# Binding the head-tail adaptor protein of Paracoccus with a nanobody

The surface that this nanobody covers on the *Paracoccus* head-tail adaptor protein consists mostly of loops, with a little helix and strand, and mixes hydrophobic side chains with arginines. Every statement about binding here rests on computed structures and outcomes, not on experiment.

Target sequence: MSEDHLRSGRRRDTVVFQSPVESRDRDGKLVQGWEDQFTVSAHVKPLRGSEAVMQARVSARAPAILSVRLSAQTLRIMADWRAVVEGRIFDLKELPRRTNRPRFLEMLVEAGG

Starting nanobody: QVQLVESGGGVVQTGDSLMLSCTVSGHISSIILMGWFRQTPRKQREFVAAIDRDGSITIYGNSVKGRFTVSRDNAKNMVYLRMNSLKPEDTAVYFCAVITGQGISAYDPSYYRYWGQGTQVTVSS

Predicted structure:
Amino acid sequence: MSEDHLRSGRRRDTVVFQSPVESRDRDGKLVQGWEDQFTVSAHVKPLRGSEAVMQARVSARAPAILSVRLSAQTLRIMADWRAVVEGRIFDLKELPRRTNRPRFLEMLVEAGG
Amino acid sequence: QVQLVESGGGVVQTGDSLMLSCTVSGHISSIILMGWFRQTPRKQREFVAAIDRDGSITIYGNSVKGRFTVSRDNAKNMVYLRMNSLKPEDTAVYFCAVITGQGISAYDPSYYRYWGQGTQVTVSS
């Protein structure tokens, strides 16, 4: 019998958190952009269920729970920020919240299509 | 419910130090983050500093980092803001506020459920 069944949720990813920023182009027009704020280790747990994928008519939607350590950096996260995991962009669907695991924050995120 | 009362404001000169206090009462066990904000008549509330429930994590706004220190005394249920090297631009009404909900973000005032009445700090040239 394999120990693989006991190790779920152990993968670690590098996550860059980005804040929205507006700038002006050469014509003085406002342009929406993103600014890197910090990079942290995180755990990305895809929300279970082909049901979520099947219900979404958009095949690219991918809800997940993103877990990070509670820190002075992660306390800066705001609702309009986003997370980038290995080039994939995740929108925050909720602010980070405390869990029963001390020193960790969780947040629902969703990748676009 | 949580009640917050700030004290310690006043008029000081550029370069002086001042300590603000926030007395916390009520359902203190529900508090997960305690913060200080400030407001001038012409601007929105600016994040100043915050401290987590355990006191192990502090965070500061860019304009005050290195000059201000947030701390707490759990036995007295108080939060302090020590302000050193004060400048005229620090003149503002200072508010103590707390987060009691599940969501947490130090910079977002909309997640702070309870607020004090504020205390005026004036720094003259």

Residues are numbered sequentially along each chain, without an antibody numbering scheme. Mutations always refer to the nanobody, and each variant is built on the running best and compared with it.

## Around the target's Leu75 and Met78

The first mutation is I104L. In CDR3, Ile104 rests against the target's Leu75 and forms a backbone hydrogen bond with its Pro96. Predicted binding stays where it was. Leucine keeps both interactions and also reaches the target's Arg98 and Leu105, but the mutation is not retained.

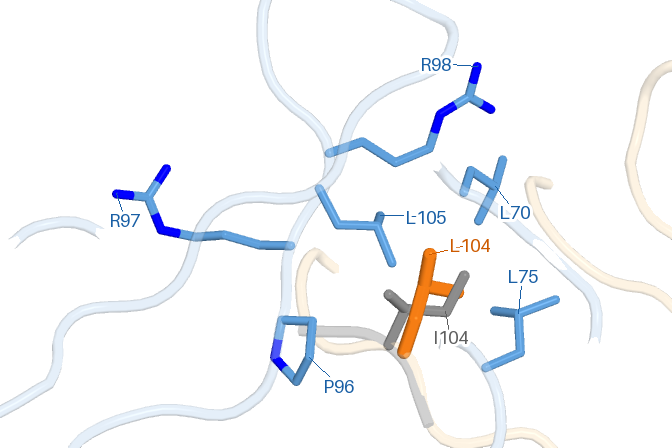
I104L near the target's Leu75, Pro96, Arg98 and Leu105, with the old side chain in gray, the new one in orange and target residues in blue. Throughout, dashed lines are the polar contacts of just the one model drawn; only those that persist from model to model count as bonds in the text.

Consider next L33I/T58V. Leu33 in CDR1 grazes the target's Leu75, and Thr58 in CDR2 grazes its Ala72. The pair leaves predicted binding essentially unchanged. Ile33 meets Leu75 more fully, Val58 remains peripheral, and the nanobody's Asp54 gains a salt bridge to the target's Arg103, all without net benefit.

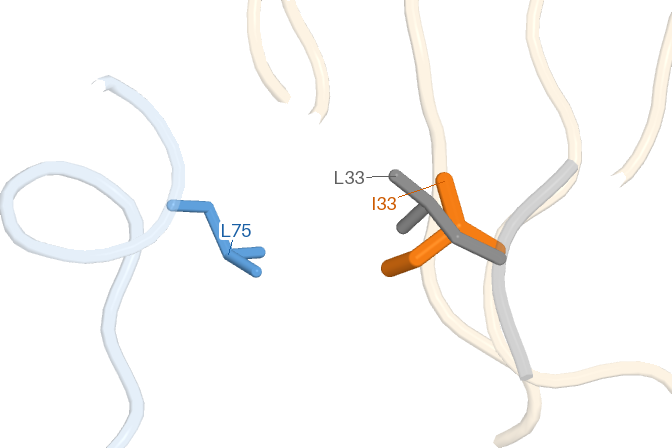
L33I beside the target's Leu75.

D108E lengthens a CDR3 acid that lies against the target's Met78. The calculation gives no appreciable change in affinity. Glutamate only brushes the target's Met78 and Leu95, neither of which offers it a complementary charge.

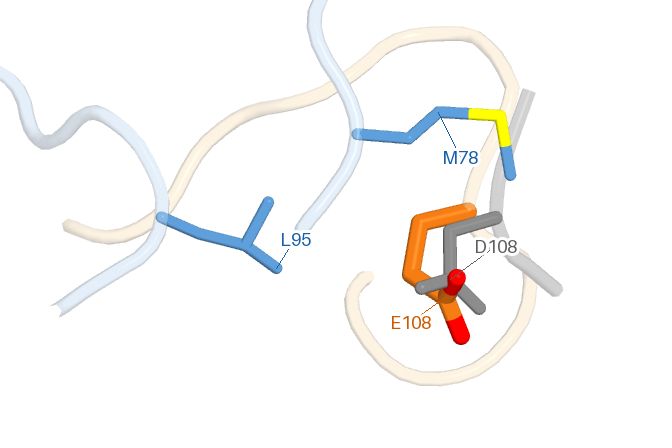
D108E with the target's Met78 and Leu95.

L33S puts a small polar residue where leucine skims the target's Leu75. This variant looks, in the model, like a worse binder than the running best. It cannot be placed reliably on the target; leucine may help to support the binding loops despite its marginal contact.

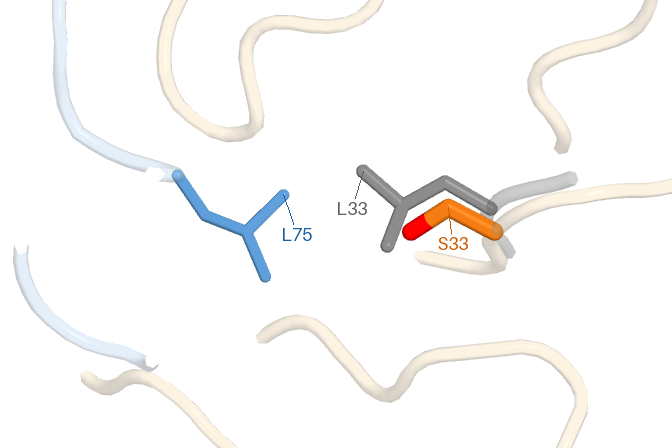
L33S beside the target's Leu75.

## The target's Arg98 and the center of CDR3

In I32Y/Q102E, Ile32 of CDR1 starts against the target's Arg98, while Gln102 of CDR3 lightly touches its Pro96, Arg97 and Arg98. The variant is predicted to bind better and becomes the running best. Tyr32 keeps the Arg98 contact, and Glu102 forms a backbone hydrogen bond with that residue. An aromatic ring and a nearby acid both plausibly suit arginine, but their contributions cannot be separated.

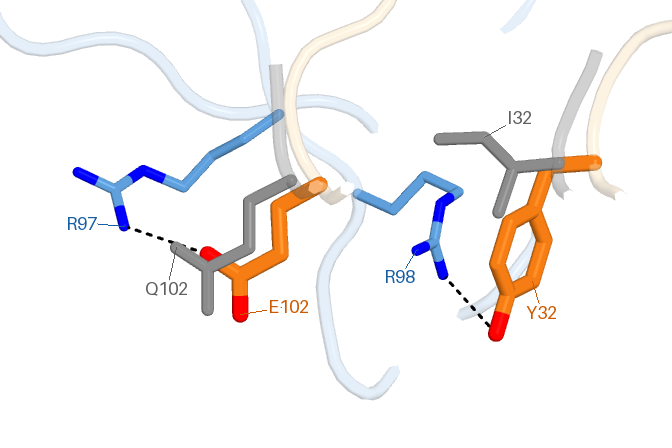
I32Y/Q102E with the target's Arg97 and Arg98.

A106R/Y107D introduces two charges into CDR3. Ala106 nestles against the target's Leu75 and shares a backbone hydrogen bond with it, while Tyr107 lies along its Arg76. The mutant is expected to bind far less avidly than the running best. No reliable pose emerges. Crowding by arginine or loss of the ring could be responsible.

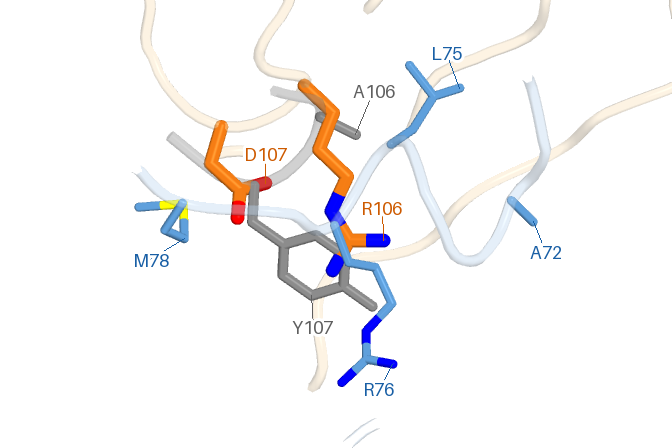
A106R/Y107D with the target's Ala72, Leu75, Arg76 and Met78.

I104L returns on the I32Y/Q102E background, where Ile104 touches the target's Leu75 and Arg98 and bonds to the backbone of its Pro96. Computed binding again stays about the same. Leucine adds the target's Leu105, and the nanobody's Asp54 pairs with the target's Arg103, but isoleucine remains in the running best.

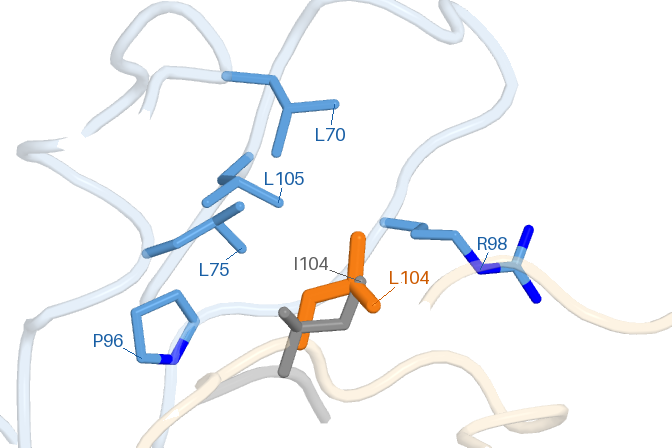
I104L among the target's Leu70, Leu75, Pro96, Arg98 and Leu105.

I104R places a positive charge at the same site, between the target's Leu75 and Arg98. It greatly harms predicted binding. The complex cannot be modelled with confidence, probably because a partly hydrophobic site flanked by arginine is a poor home for another cation.

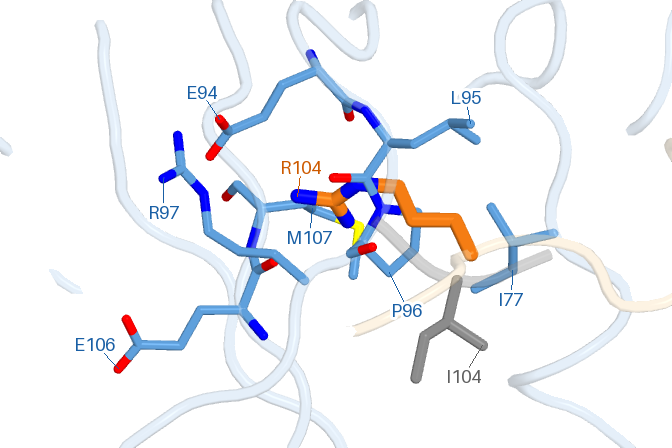
I104R laid onto the earlier design's pose, with the target's Ile77, Glu94, Leu95, Pro96 and Arg97.

## The flanking contacts

I57F enlarges a CDR2 residue that sits against the target's Leu70, Ser71 and Ala72. The computed result is a large loss of affinity. No dependable pose is found, suggesting that this loop has little room for a rigid ring.

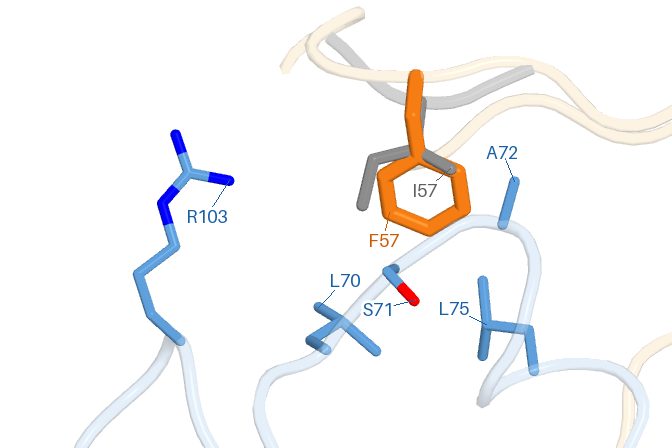
I57F laid onto the earlier design's pose, with the target's Leu70, Ser71 and Ala72.

Y111L replaces a CDR3 tyrosine that leans on the target's Leu95. The variant looks like a better binder in the model and becomes the running best. Leucine preserves that contact, while the nanobody's Ser105 loses its own with Leu95. A smaller aliphatic group may fit more comfortably, although the contacts alone do not explain the gain.

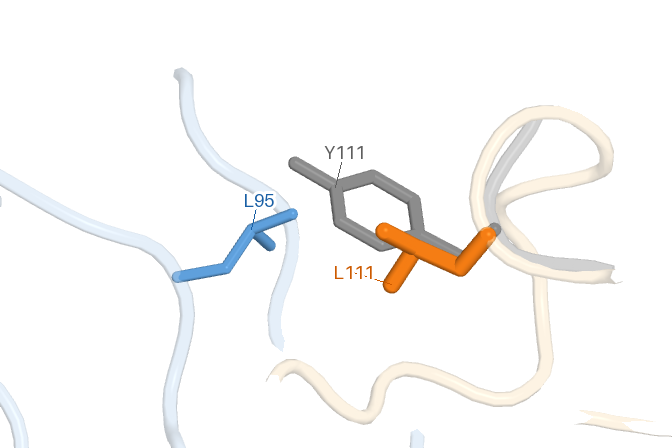
Y111L beside the target's Leu95.

Y107F removes the hydroxyl from the ring lying along the target's Arg76. The prediction is neither gain nor loss. Phenylalanine touches the target's Arg76 and Met78, so the hydroxyl appears dispensable.

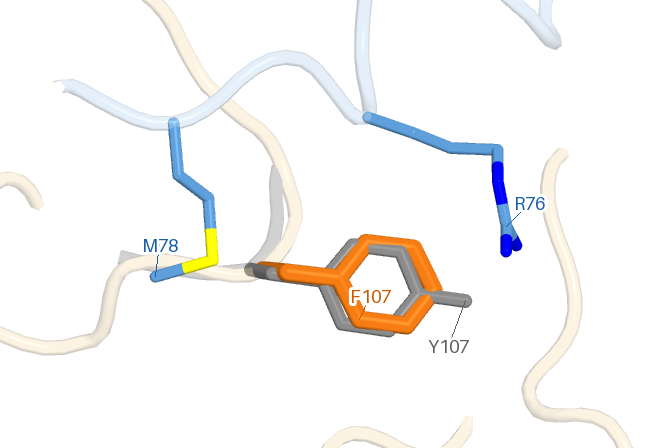
Y107F with the target's Arg76 and Met78.

L33M offers a flexible, unbranched chain where leucine grazes the target's Leu75. According to the model, the mutant should bind less avidly than the running best. Methionine makes fuller contact with Leu75, so contact alone does not explain the loss. With isoleucine tolerated and serine disfavored, the position may prefer a branched hydrophobic residue.

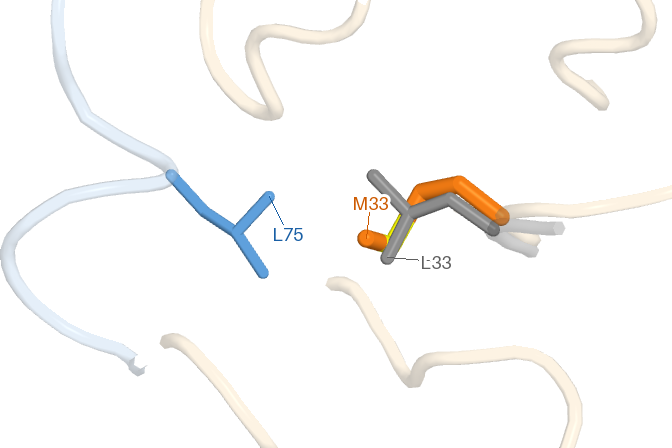
L33M beside the target's Leu75.

## CDR3 between the target's helix and loop

I104L is now made alongside Y111L. Here Ile104 already contacts the target's Leu75, Arg98 and Leu105, with the backbone bond to its Pro96. Predicted binding improves, and the mutation joins the running best. Leucine has exactly the same partners, so the contacts offer no explanation. Given its two neutral outcomes, the advantage may depend on the surrounding sequence.

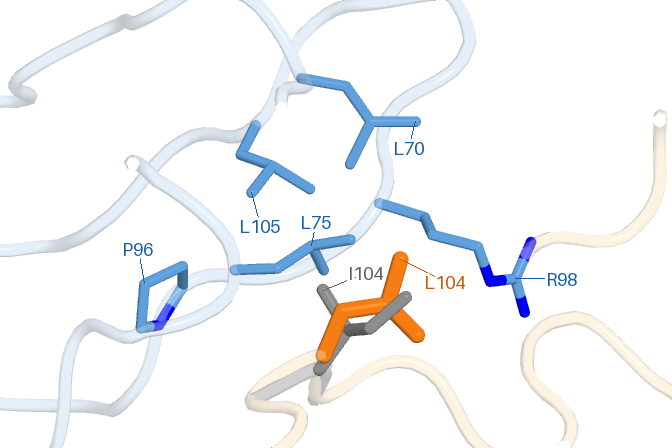
I104L among the target's Leu70, Leu75, Pro96, Arg98 and Leu105.

S105T adds a methyl group to a serine that hydrogen-bonds to the backbone of the target's Ile77. It hurts predicted binding. Threonine keeps that bond, adds another to the backbone of the target's Leu75 and touches its Leu95. The loss despite these additions may reflect strain in a tight space.

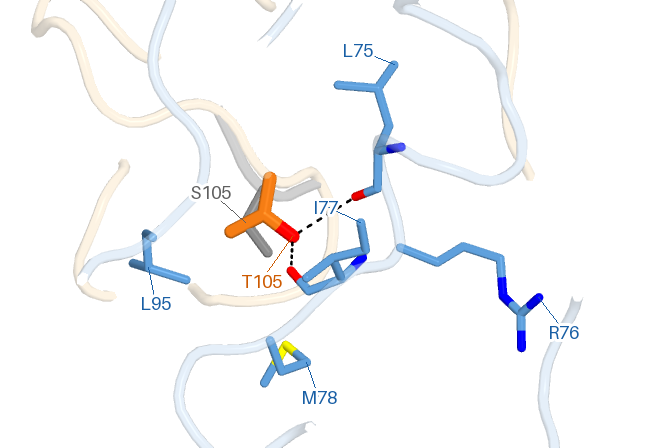
S105T with the target's Leu75, Ile77 and Leu95.

Y107F is tested again, with tyrosine now touching both Arg76 and Met78 of the target. Computed affinity shows no real change, and tyrosine stays. Phenylalanine retains both partners, while the nanobody's Asp52 loses a salt bridge to the target's Arg103 at no evident cost.

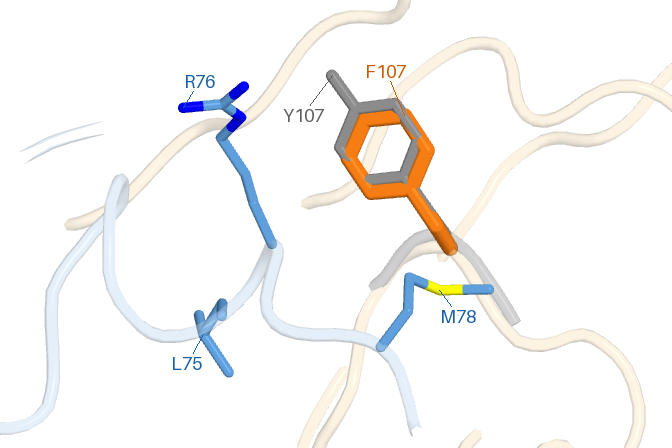
Y107F with the target's Leu75, Arg76 and Met78.

G103Y adds a side chain where glycine only skirts the target's Pro96 and Arg97. The variant is modelled as a better binder and becomes the running best. Tyrosine spreads across the target's Glu94, Leu95 and Arg97, probably covering surface that glycine left unused.

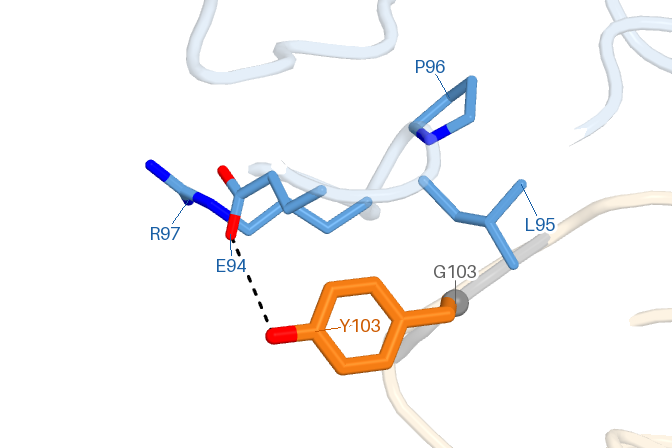
G103Y with the target's Glu94, Leu95, Pro96 and Arg97.

S105L removes the hydroxyl from the serine bonded to the backbone of the target's Ile77. The variant is predicted to bind far worse and is dropped. Leucine touches the target's Arg76, Met78 and Leu95, and the nanobody's Tyr107 gains a hydrogen bond to Arg76. However, the Ile77 bond disappears, and the nanobody's Tyr103 and Ala106 lose their packing against Glu94 and Leu75, respectively. As with threonine, extra bulk seems unwelcome.

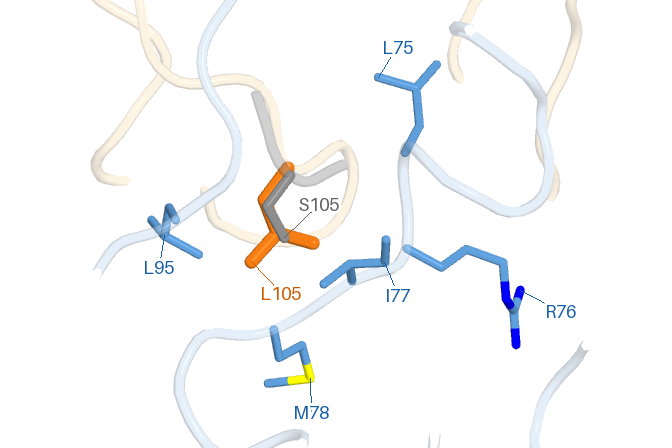
S105L with the target's Arg76, Ile77, Met78 and Leu95.

E102W/A106D changes two residues that form backbone hydrogen bonds: Glu102 with the target's Arg98, and Ala106 with its Leu75, which the alanine also rests against. The mutant is expected to bind far less avidly than the running best. The pose shifts, with Trp102 meeting the target's Thr99 and Asn100 and Asp106 holding no stable contact. Both backbone bonds are lost, and either mutation could be the cause.

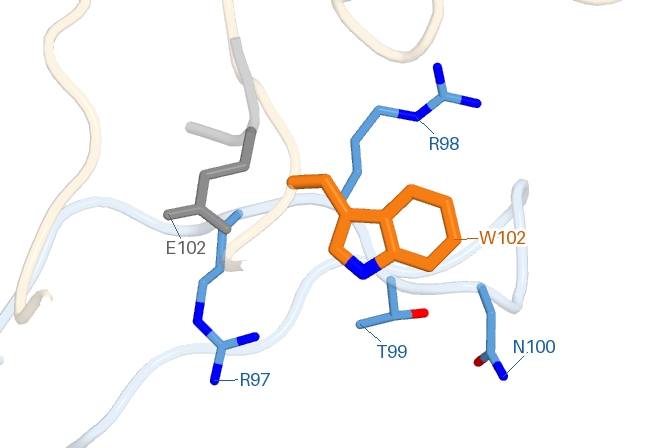
E102W with the target's Arg97, Arg98, Thr99 and Asn100.

I57L/L104W alters both CDR2 and CDR3. Ile57 covers the target's Leu70, Ser71 and Ala72, while Leu104 contacts its Leu75, Arg98 and Leu105 and bonds to Pro96. Predicted binding becomes much worse. Leu57 loses Ala72, whereas Trp104 keeps its partners and adds Leu70. The nanobody's Gly101 loses a hydrogen bond to Arg98, and its Tyr103 loses Glu94. Tryptophan may displace the loop, but the change at position 57 could also contribute.

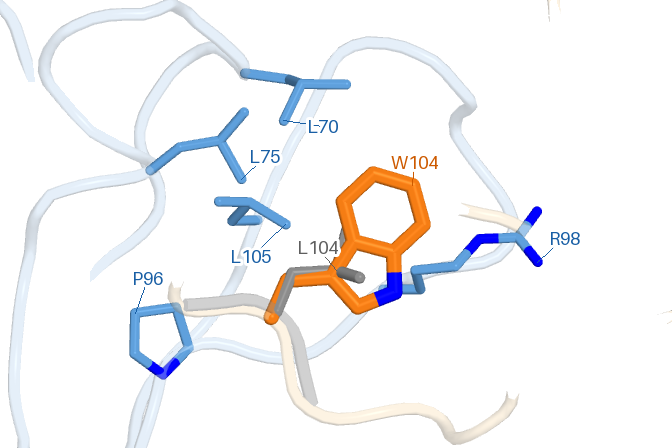
L104W among the target's Leu70, Leu75, Pro96, Arg98 and Leu105.

## The interface as a whole

The overall best carries I32Y/Q102E/G103Y/I104L/Y111L. Its interface is modelled with confidence, and it is predicted to bind far better than the starting nanobody.

Final sequence: QVQLVESGGGVVQTGDSLMLSCTVSGHISSIYLMGWFRQTPRKQREFVAAIDRDGSITIYGNSVKGRFTVSRDNAKNMVYLRMNSLKPEDTAVYFCAVITGEYLSAYDPSLYRYWGQGTQVTVSS

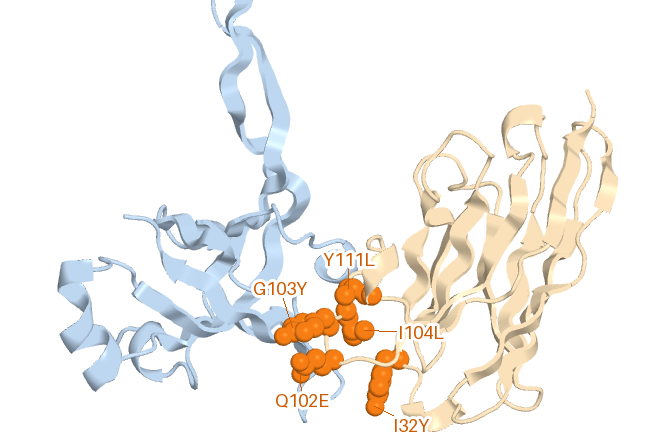
The final complex, with the target in pale blue, the nanobody in pale orange and side chains that differ from the start as orange spheres.

The predictions favor a CDR3 held to the target by hydrogen bonds, running from the nanobody's Gly101 and Glu102 to Arg98, Leu104 to Pro96, Ser105 to Ile77 and Ala106 to Leu75. On the nanobody, they favor tyrosine at 103, a medium aliphatic residue at 104, a small serine at 105, either tyrosine or phenylalanine at 107 and leucine at 111. Tyr32 and Glu102 are supported as a pair, and alanine is the cautious choice at 106.

Outside CDR3, the nanobody's Ile57 and Ile59 cover the target's surface around Ala72, its Asp52 and Asp54 pair with the target's Arg103, and position 33 suits a branched hydrophobic residue. The predictions disfavor serine or methionine at 33, phenylalanine at 57, arginine at 104 and added bulk at 105. Charge at 106 and tryptophan at 102 or 104 are also suspect, although each was tested only alongside another mutation.